Designing a minibinder against a bacterial YCII-related domain-containing protein

The target is a bacterial YCII-related domain-containing protein, modelled with this sequence: MPEYAIVYHNAKMPDTPEEGAAHRQNWQEWIDGLGDAIVNPGTPFGPSKIVSSDGVSDATPNGLKGFAIVKAADFEEAIEIAKGDPYLRFGAVEVAELMKMG

The starting design is an 88-residue minibinder: GVKIEINLIHPPGENFVNIQFRYEKDGRSLFVTLEMELSSEEVEVNGVKVPVDKEKLKEKLKKKIEKAKKKGRSEEYIEALKEILKRV

Structure prediction before any mutation:
Amino acid sequence: MPEYAIVYHNAKMPDTPEEGAAHRQNWQEWIDGLGDAIVNPGTPFGPSKIVSSDGVSDATPNGLKGFAIVKAADFEEAIEIAKGDPYLRFGAVEVAELMKMG
Amino acid sequence: GVKIEINLIHPPGENFVNIQFRYEKDGRSLFVTLEMELSSEEVEVNGVKVPVDKEKLKEKLKKKIEKAKKKGRSEEYIEALKEILKRV
Repeated sequence: MPEYAIVYHNAKMPDTPEEGAAHRQNWQEWIDGLGDAIVNPGTPFGPSKIVSSDGVSDATPNGLKGFAIVKAADFEEAIEIAKGDPYLRFGAVEVAELMKMG
Repeated sequence: GVKIEINLIHPPGENFVNIQFRYEKDGRSLFVTLEMELSSEEVEVNGVKVPVDKEKLKEKLKKKIEKAKKKGRSEEYIEALKEILKRV
């Protein structure tokens, strides 16, 4: 079954610690609901930079904040999975297929 | 055989830890994740010291198993939870 990365971009901070805790709980419930579709729940990233032949810059608005990897029958289904991500209240996510190397 | 790997993610300044278990069997893998309150006590799971209360970890895994059965999750996911629980 094809695998898709969900890449988390820059987001608003939760307004309060309570909102932050609620978000983490909502995210955990979303992950649990995906069950076997989760290939890798990922990890948060620290600060990111863009490195190019022109130099080094901060990444905005599409800074990297984390990732997850899911499996889905096709790209349309992967998009539907991502639409349910509680992160969307705070920022955007980017979905891309993991191409097999080999 | 069964392989279980453990990754701990402790966001700076927070009183909780995220525990990621990677369960591997027969070349297939899946993940089980938990968020738990940090404890002054530790439990050792597969050689990794996890800074949480042992009994609370067992209870949380048992609850996850019951929920997974109710929700009709795959046998492989439920087996992964049971194998992790055995090692606590």

All structures and binding outcomes here are computed predictions, and none comes from an experiment.

The first design makes two swaps in the binder, F16Y and L34D. F16, on the second strand, rests against target R24, while L34, on the third, only grazes target Q28. With both swaps, the binder is predicted to grip the target better. Y16 and D34 keep those same contacts, and binder R73 stops packing against target G33, so the contacts do not explain the gain. This design becomes the incumbent, the best so far and the base for further swaps.

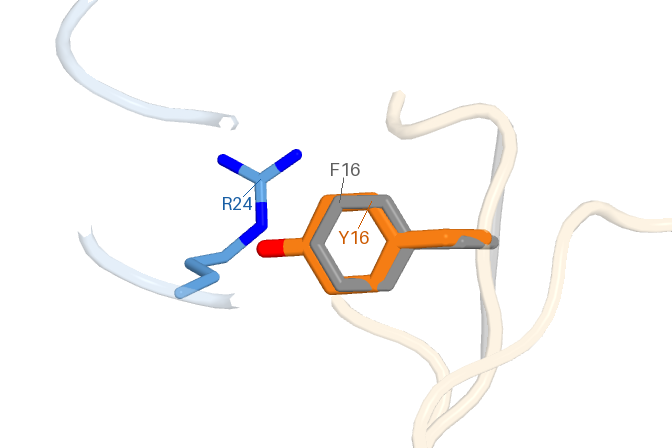
F16Y beside target R24, with the old side chain in gray, the new one in orange and the target in blue. Throughout, dashed lines are the polar contacts of just the one model drawn; the text follows the consensus of the predictions, so the two can differ.

Next comes F31M, on the third strand, where the phenylalanine lies against target V39, N40 and P41. The model says this swap greatly weakens the interface. It finds no reliable bound arrangement, so there are no new contacts to read. Methionine is also hydrophobic, but a flexible chain is probably a poor substitute for a broad, flat ring against this loop. F31 stays.

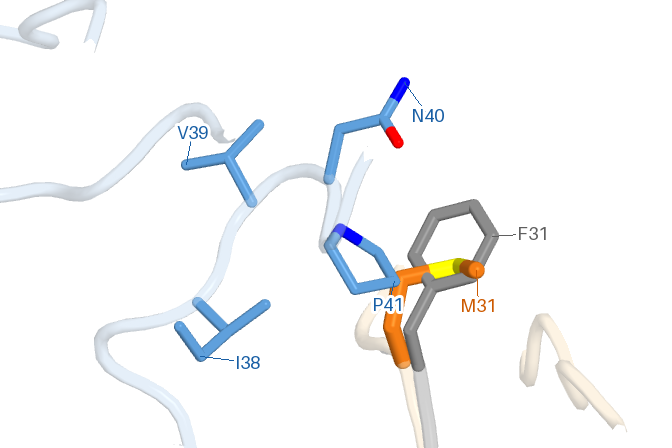
F31M beside target I38, V39, N40 and P41.

The next design pairs Y16F with K64E. Y16 touches target R24, and K64, on the binder's first helix, forms a salt bridge with target D32. Incorporating both is expected to reduce affinity sharply, and the binder's placement becomes uncertain. Y16F merely restores the starting residue, so suspicion falls on K64E, which would set one negative charge against another, though it is not tested alone. Neither swap is kept.

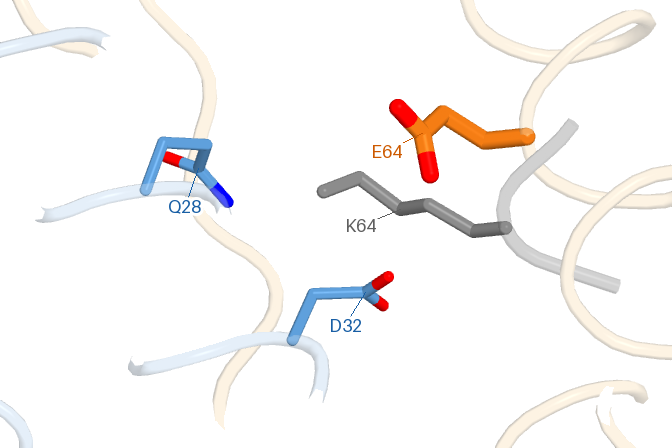
K64E with target Q28 and D32.

F31Y and D34N both alter the third strand, where F31 covers target V39 through P41 and D34 brushes target Q28. With this pair, the binder's modelled grip is worse, and no dependable complex emerges. Tyrosine preserves the ring but adds a hydroxyl that may lack room or a partner, while asparagine removes a charge. Either could matter, and the incumbent stands.

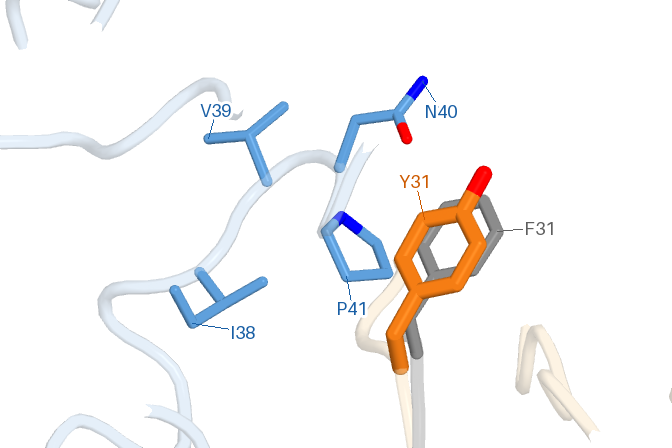
F31Y next to target I38, V39, N40 and P41.

K25R changes a second-strand lysine that has no consistent contact with the target. The model says this swap leaves the interface about as strong as before. The arginine finds no lasting partner either, as seems reasonable for a swap that preserves charge away from the interface. The incumbent keeps K25.

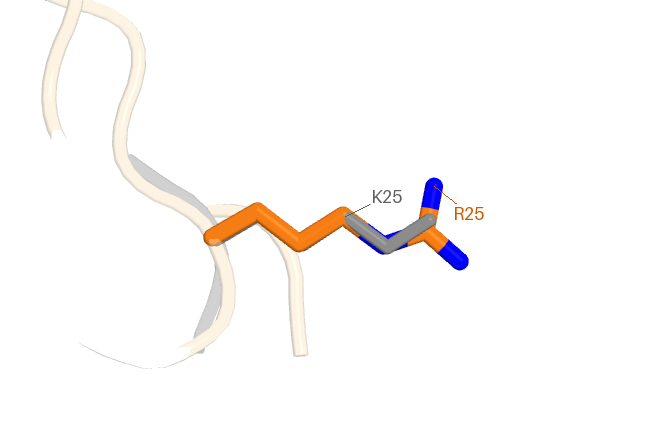
K25R, with no target residue near enough to draw.

Another design combines Y16Q and T33L. Y16 leans on target R24. T33, on the third strand, touches target P41 and hydrogen bonds to target Q28 through both backbone and side chain. Incorporating these swaps is predicted to reduce affinity, and the model cannot place the binder with confidence. Leucine lacks threonine's hydroxyl and glutamine lacks tyrosine's ring, so either loss could contribute. Both swaps are dropped.

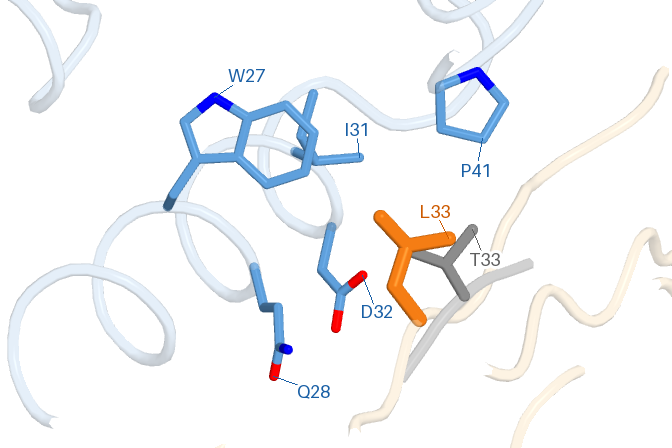
T33L among target W27, Q28, I31, D32 and P41.

F31V with T33F moves the aromatic ring two places along the third strand. Both original residues touch target P41, with F31 also covering target V39 and N40 and T33 bonding to target Q28. With these swaps, the computed grip is far worse, and the bound geometry is unresolved. Valine probably covers too little of the loop, and phenylalanine puts bulk where a small hydrogen-bonding group sat. The incumbent is unchanged.

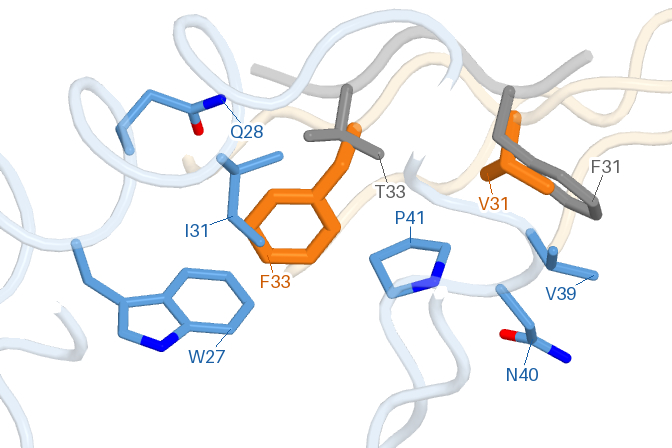
T33F and F31V with target W27, Q28, I31, V39, N40 and P41.

L30E and F31L change adjacent third-strand residues. L30 rests on target D36, and F31 on target V39, N40 and P41. The model says the pair weakens the interface severely, and it offers no trustworthy complex. Glutamate may be repelled by target D36, and branched leucine may fit the loop less well than a flat ring. Neither is carried forward.

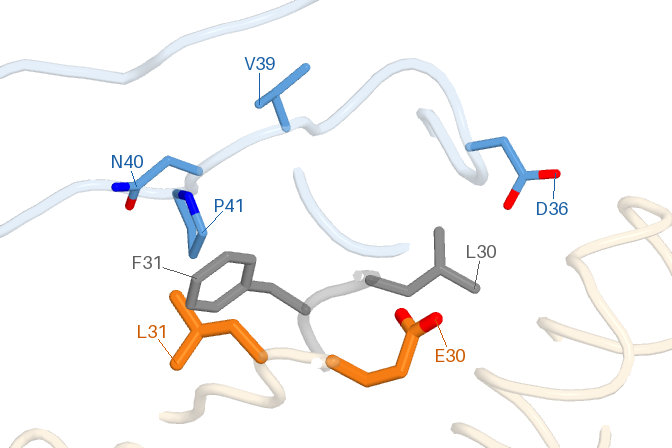
F31L and L30E near target D36, V39, N40 and P41.

F31S puts a small polar residue in place of the ring that meets target V39, N40 and P41. Incorporating it is expected to cut affinity steeply. The binder has no well-defined position afterward, plausibly because serine removes nearly all the packing surface. As a lone swap, like F31M, it ties the loss directly to this position. The incumbent holds.

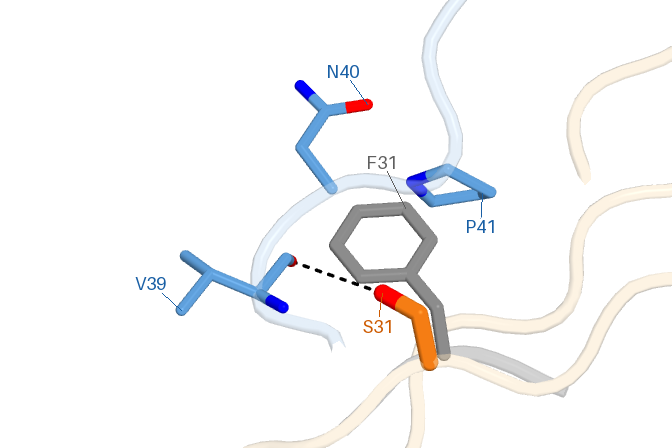
F31S facing target V39, N40 and P41.

Y16E and K64E introduce two glutamates, replacing the tyrosine against target R24 and the lysine paired with target D32. With both, the binder is predicted to grip far worse, and no convincing arrangement appears. E16 could in principle pair with the target arginine, but any such benefit seems outweighed by losing the ring, reversing the charge near target D32, or both. The design is set aside.

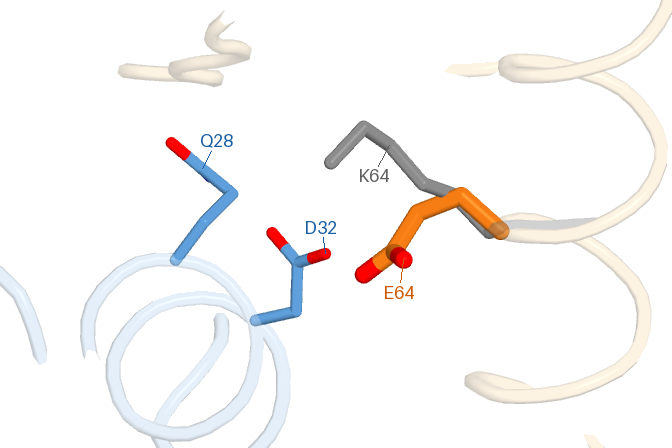
K64E near target Q28 and D32, with the variant overlaid on the earlier design's pose.

The next swaps are I9M and K64R. I9, on the first strand, makes glancing contact with target T43, while K64 supplies the salt bridge to target D32. The model says these swaps weaken the interface, leaving the binder's position in doubt. Each preserves the general chemistry of its site, so side-chain shape may matter at one or both. I9 and K64 remain.

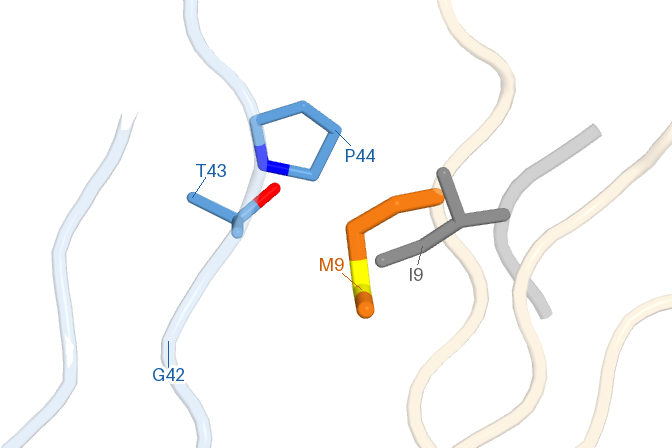
I9M beside target G42, T43 and P44.

R73Y and Y77L alter a binder loop and the second helix. R73 hydrogen bonds to the backbone of target G33 and touches target L34, while Y77 lies over target G35 and D36. Incorporating both is predicted to lower affinity. Y73 now rests on target D32 and G33, and L77 on target D32. Binder R28 and K67 gain salt bridges to target D36 and E29, respectively, but binder T33 loses its hydrogen bonds to target Q28, and binder S74 its bond to target D36. The new charge pairs apparently fail to repay what is lost, and the incumbent stays.

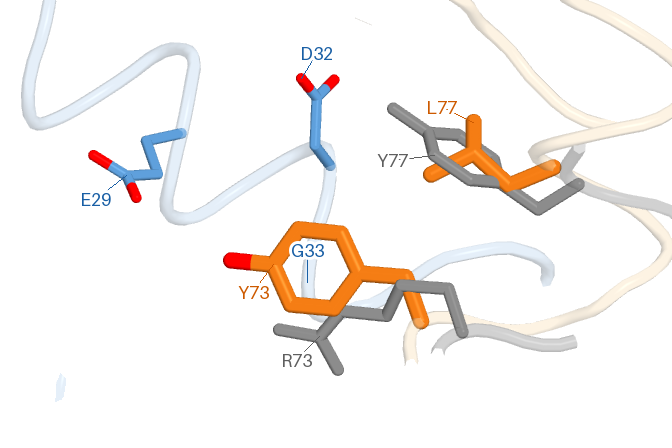
R73Y and Y77L with target E29, D32 and G33, the old binder overlaid on the new pose.

D34Y and Y77F come next. D34 skims target Q28, and Y77 covers target G35 and D36. With these swaps, the modelled grip is much worse, and the complex is too uncertain to interpret. A large ring at binder position 34 may crowd the interface, or the hydroxyl of Y77 may matter more than its contacts suggest. Neither swap is retained.

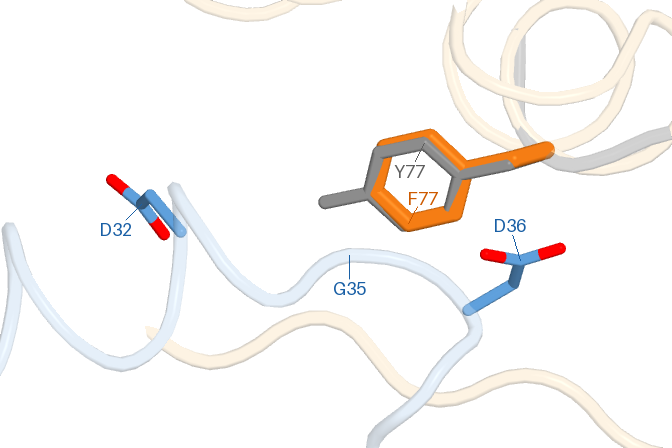
Y77F near target D32, G35 and D36, with the variant superimposed on the earlier design's pose.

Q20T and E35P change two polar contacts. Q20, on the second strand, hydrogen bonds to the backbone of target G42. E35, on the third, lies against target R24 and forms a salt bridge with it. The model says the pair greatly weakens the interface, and it settles on no clear placement. Threonine may be too short to reach the target backbone, while proline removes a charge and tends to disrupt strands. The incumbent continues.

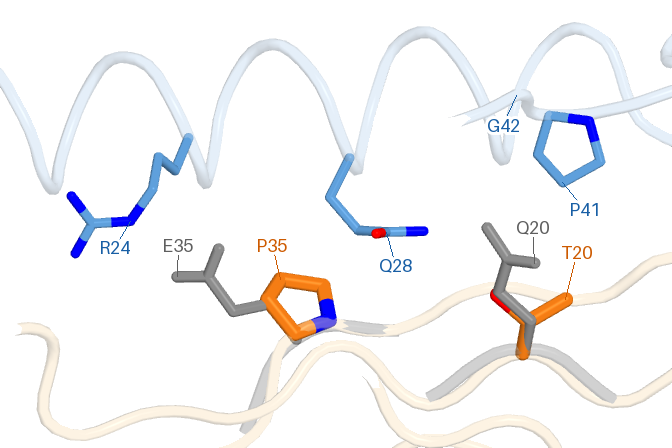
Q20T and E35P with target R24, Q28, P41 and G42, the variant overlaid on the earlier design's pose.

F31Q and Y77N exchange two aromatic rings for amides. F31 contacts target V39 through P41, and Y77 contacts target G35 and D36. Incorporating both is expected to reduce affinity substantially, and no reliable structure of the complex results. Smaller polar groups probably cannot replace the rings' packing against the loop, although each swap's share is unknown. Both are discarded.

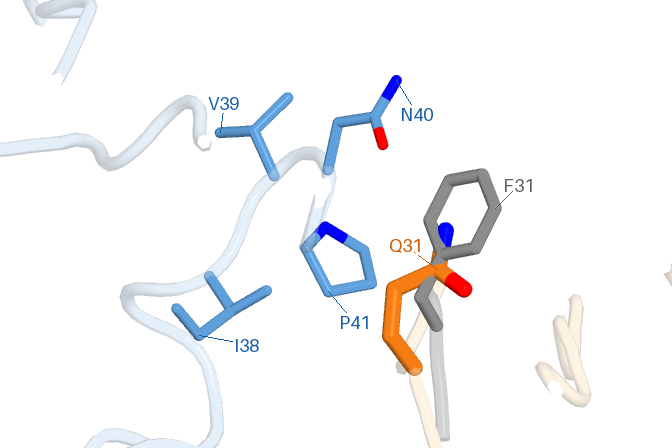
F31Q alongside target I38, V39, N40 and P41.

Y16E and Y77L replace the tyrosine on target R24 and the one over target G35 and D36. With this combination, the binder is predicted to grip far worse, without a credible bound position. Both swaps have appeared in other unfavorable pairs, which suggests that at least one tyrosine is useful but does not show which. The incumbent keeps both tyrosines.

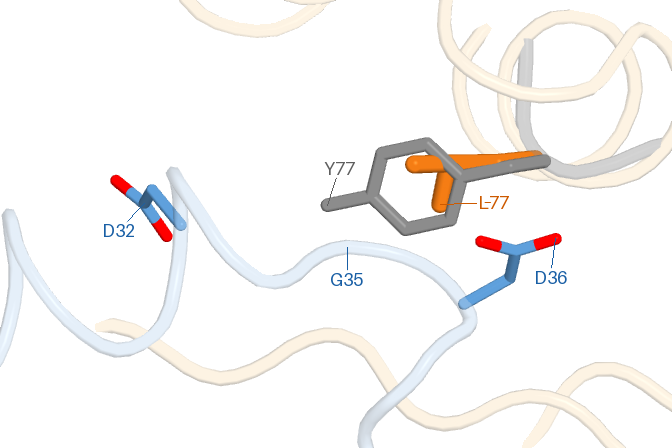
Y77L near target D32, G35 and D36, with the variant placed on the earlier design's pose.

R73F changes only the loop arginine that bonds to the backbone of target G33 and touches target L34. The model says this swap strengthens the interface. F73 gives up the hydrogen bond and lies against target D32 and G33. Glycine leaves its backbone exposed, which may offer a good seat for a flat ring. Tyrosine made similar contacts earlier, so that design's loss may reflect its extra hydroxyl or the accompanying Y77L. R73F joins F16Y and L34D in the new incumbent.

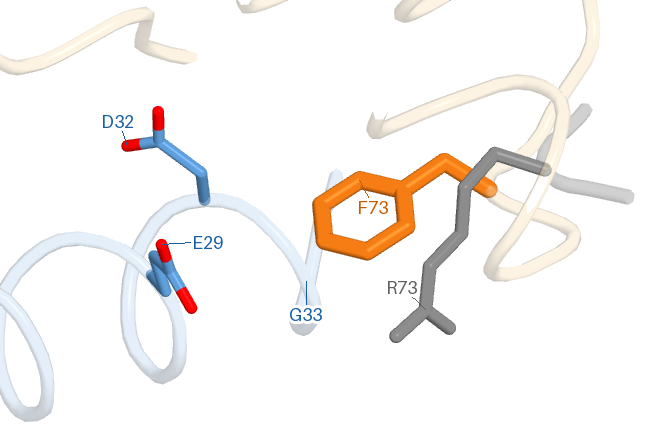
R73F with target E29, D32 and G33, the old binder superimposed on the new pose.

T33A trims the third-strand threonine. In this incumbent, T33 hydrogen bonds to the backbone of target Q28, and to target D32 through both its own backbone and side chain. Incorporating alanine is predicted to reduce affinity greatly. A33 makes a backbone hydrogen bond to target Q28 and touches target P41. Binder L30 gains contact with target D36, while binder E35 meets target W27 but loses its salt bridge to target R24. The missing hydroxyl is the likely cause, perhaps partly through these neighboring shifts. T33 stays.

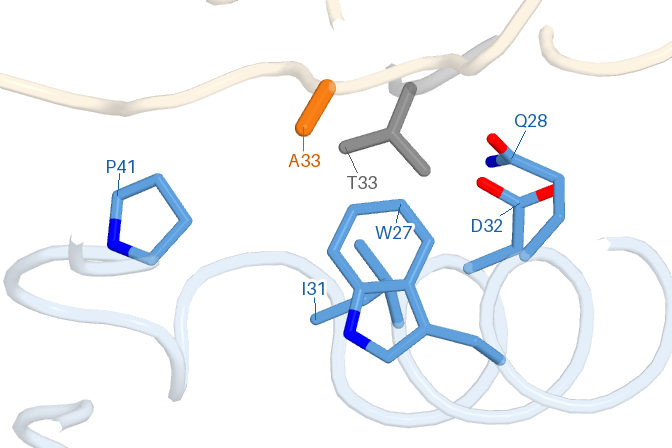
T33A among target W27, Q28, I31, D32 and P41.

F31W and E35F both sit on the third strand. F31 now contacts target I38 through P41, and E35 rests against target R24 in a salt bridge. With these swaps, the binder is predicted to grip the target far better. W31 lies on target P41 and hydrogen bonds to the backbone of target V39, F35 contacts target R24, W27 and Q28, and binder L30 gains contact with target D36. Tryptophan offers a broad ring with a hydrogen-bond donor, and the wider packing of F35 may outweigh the lost salt bridge. Neither swap is tested alone, so the gain belongs to the pair, and both are kept.

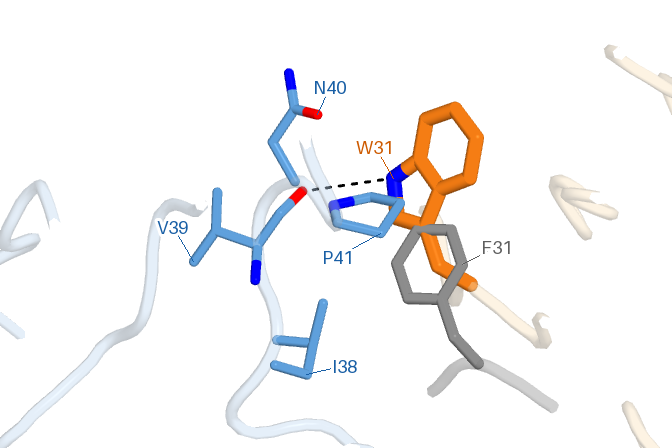
F31W beside target I38, V39, N40 and P41.

The best design overall carries F16Y, F31W, L34D, E35F and R73F. Its interface is modelled with confidence, and it is predicted to bind far better than the start.

Its sequence is: GVKIEINLIHPPGENYVNIQFRYEKDGRSLWVTDFMELSSEEVEVNGVKVPVDKEKLKEKLKKKIEKAKKKGFSEEYIEALKEILKRV

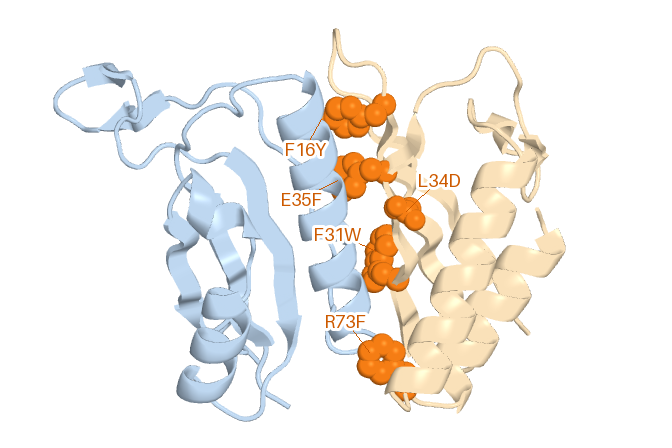
The final complex, with the target in pale blue, the binder in pale orange and the side chains that differ from the start as orange spheres.

The predictions favor a binder whose third strand spans the target's helix at R24 to Q28 and its loop at V39 to P41. Binder position 31 does best with phenylalanine or tryptophan against that loop, and the strongest predicted design pairs W31 with F35 against the helix. Between them, position 33 favors threonine, a small residue with a hydroxyl for hydrogen bonding. In the binder's loop, position 73 favors phenylalanine over arginine beside target G33.

The supporting positions rest on paired swaps, so their preferences are less certain. The predictions favor keeping binder Y16 on target R24, binder Y77 over target G35 and D36, and binder K64 opposite target D32. They also favor retaining binder I9 near target T43 and P44, binder Q20 within reach of the backbone of target G42, and binder L30 beside target D36. They argue against small or nonaromatic residues at binder position 31 and against removing the hydroxyl at 33. More tentatively, they disfavor tyrosine at 31, proline in the third strand, and negative charges facing target D32 or D36.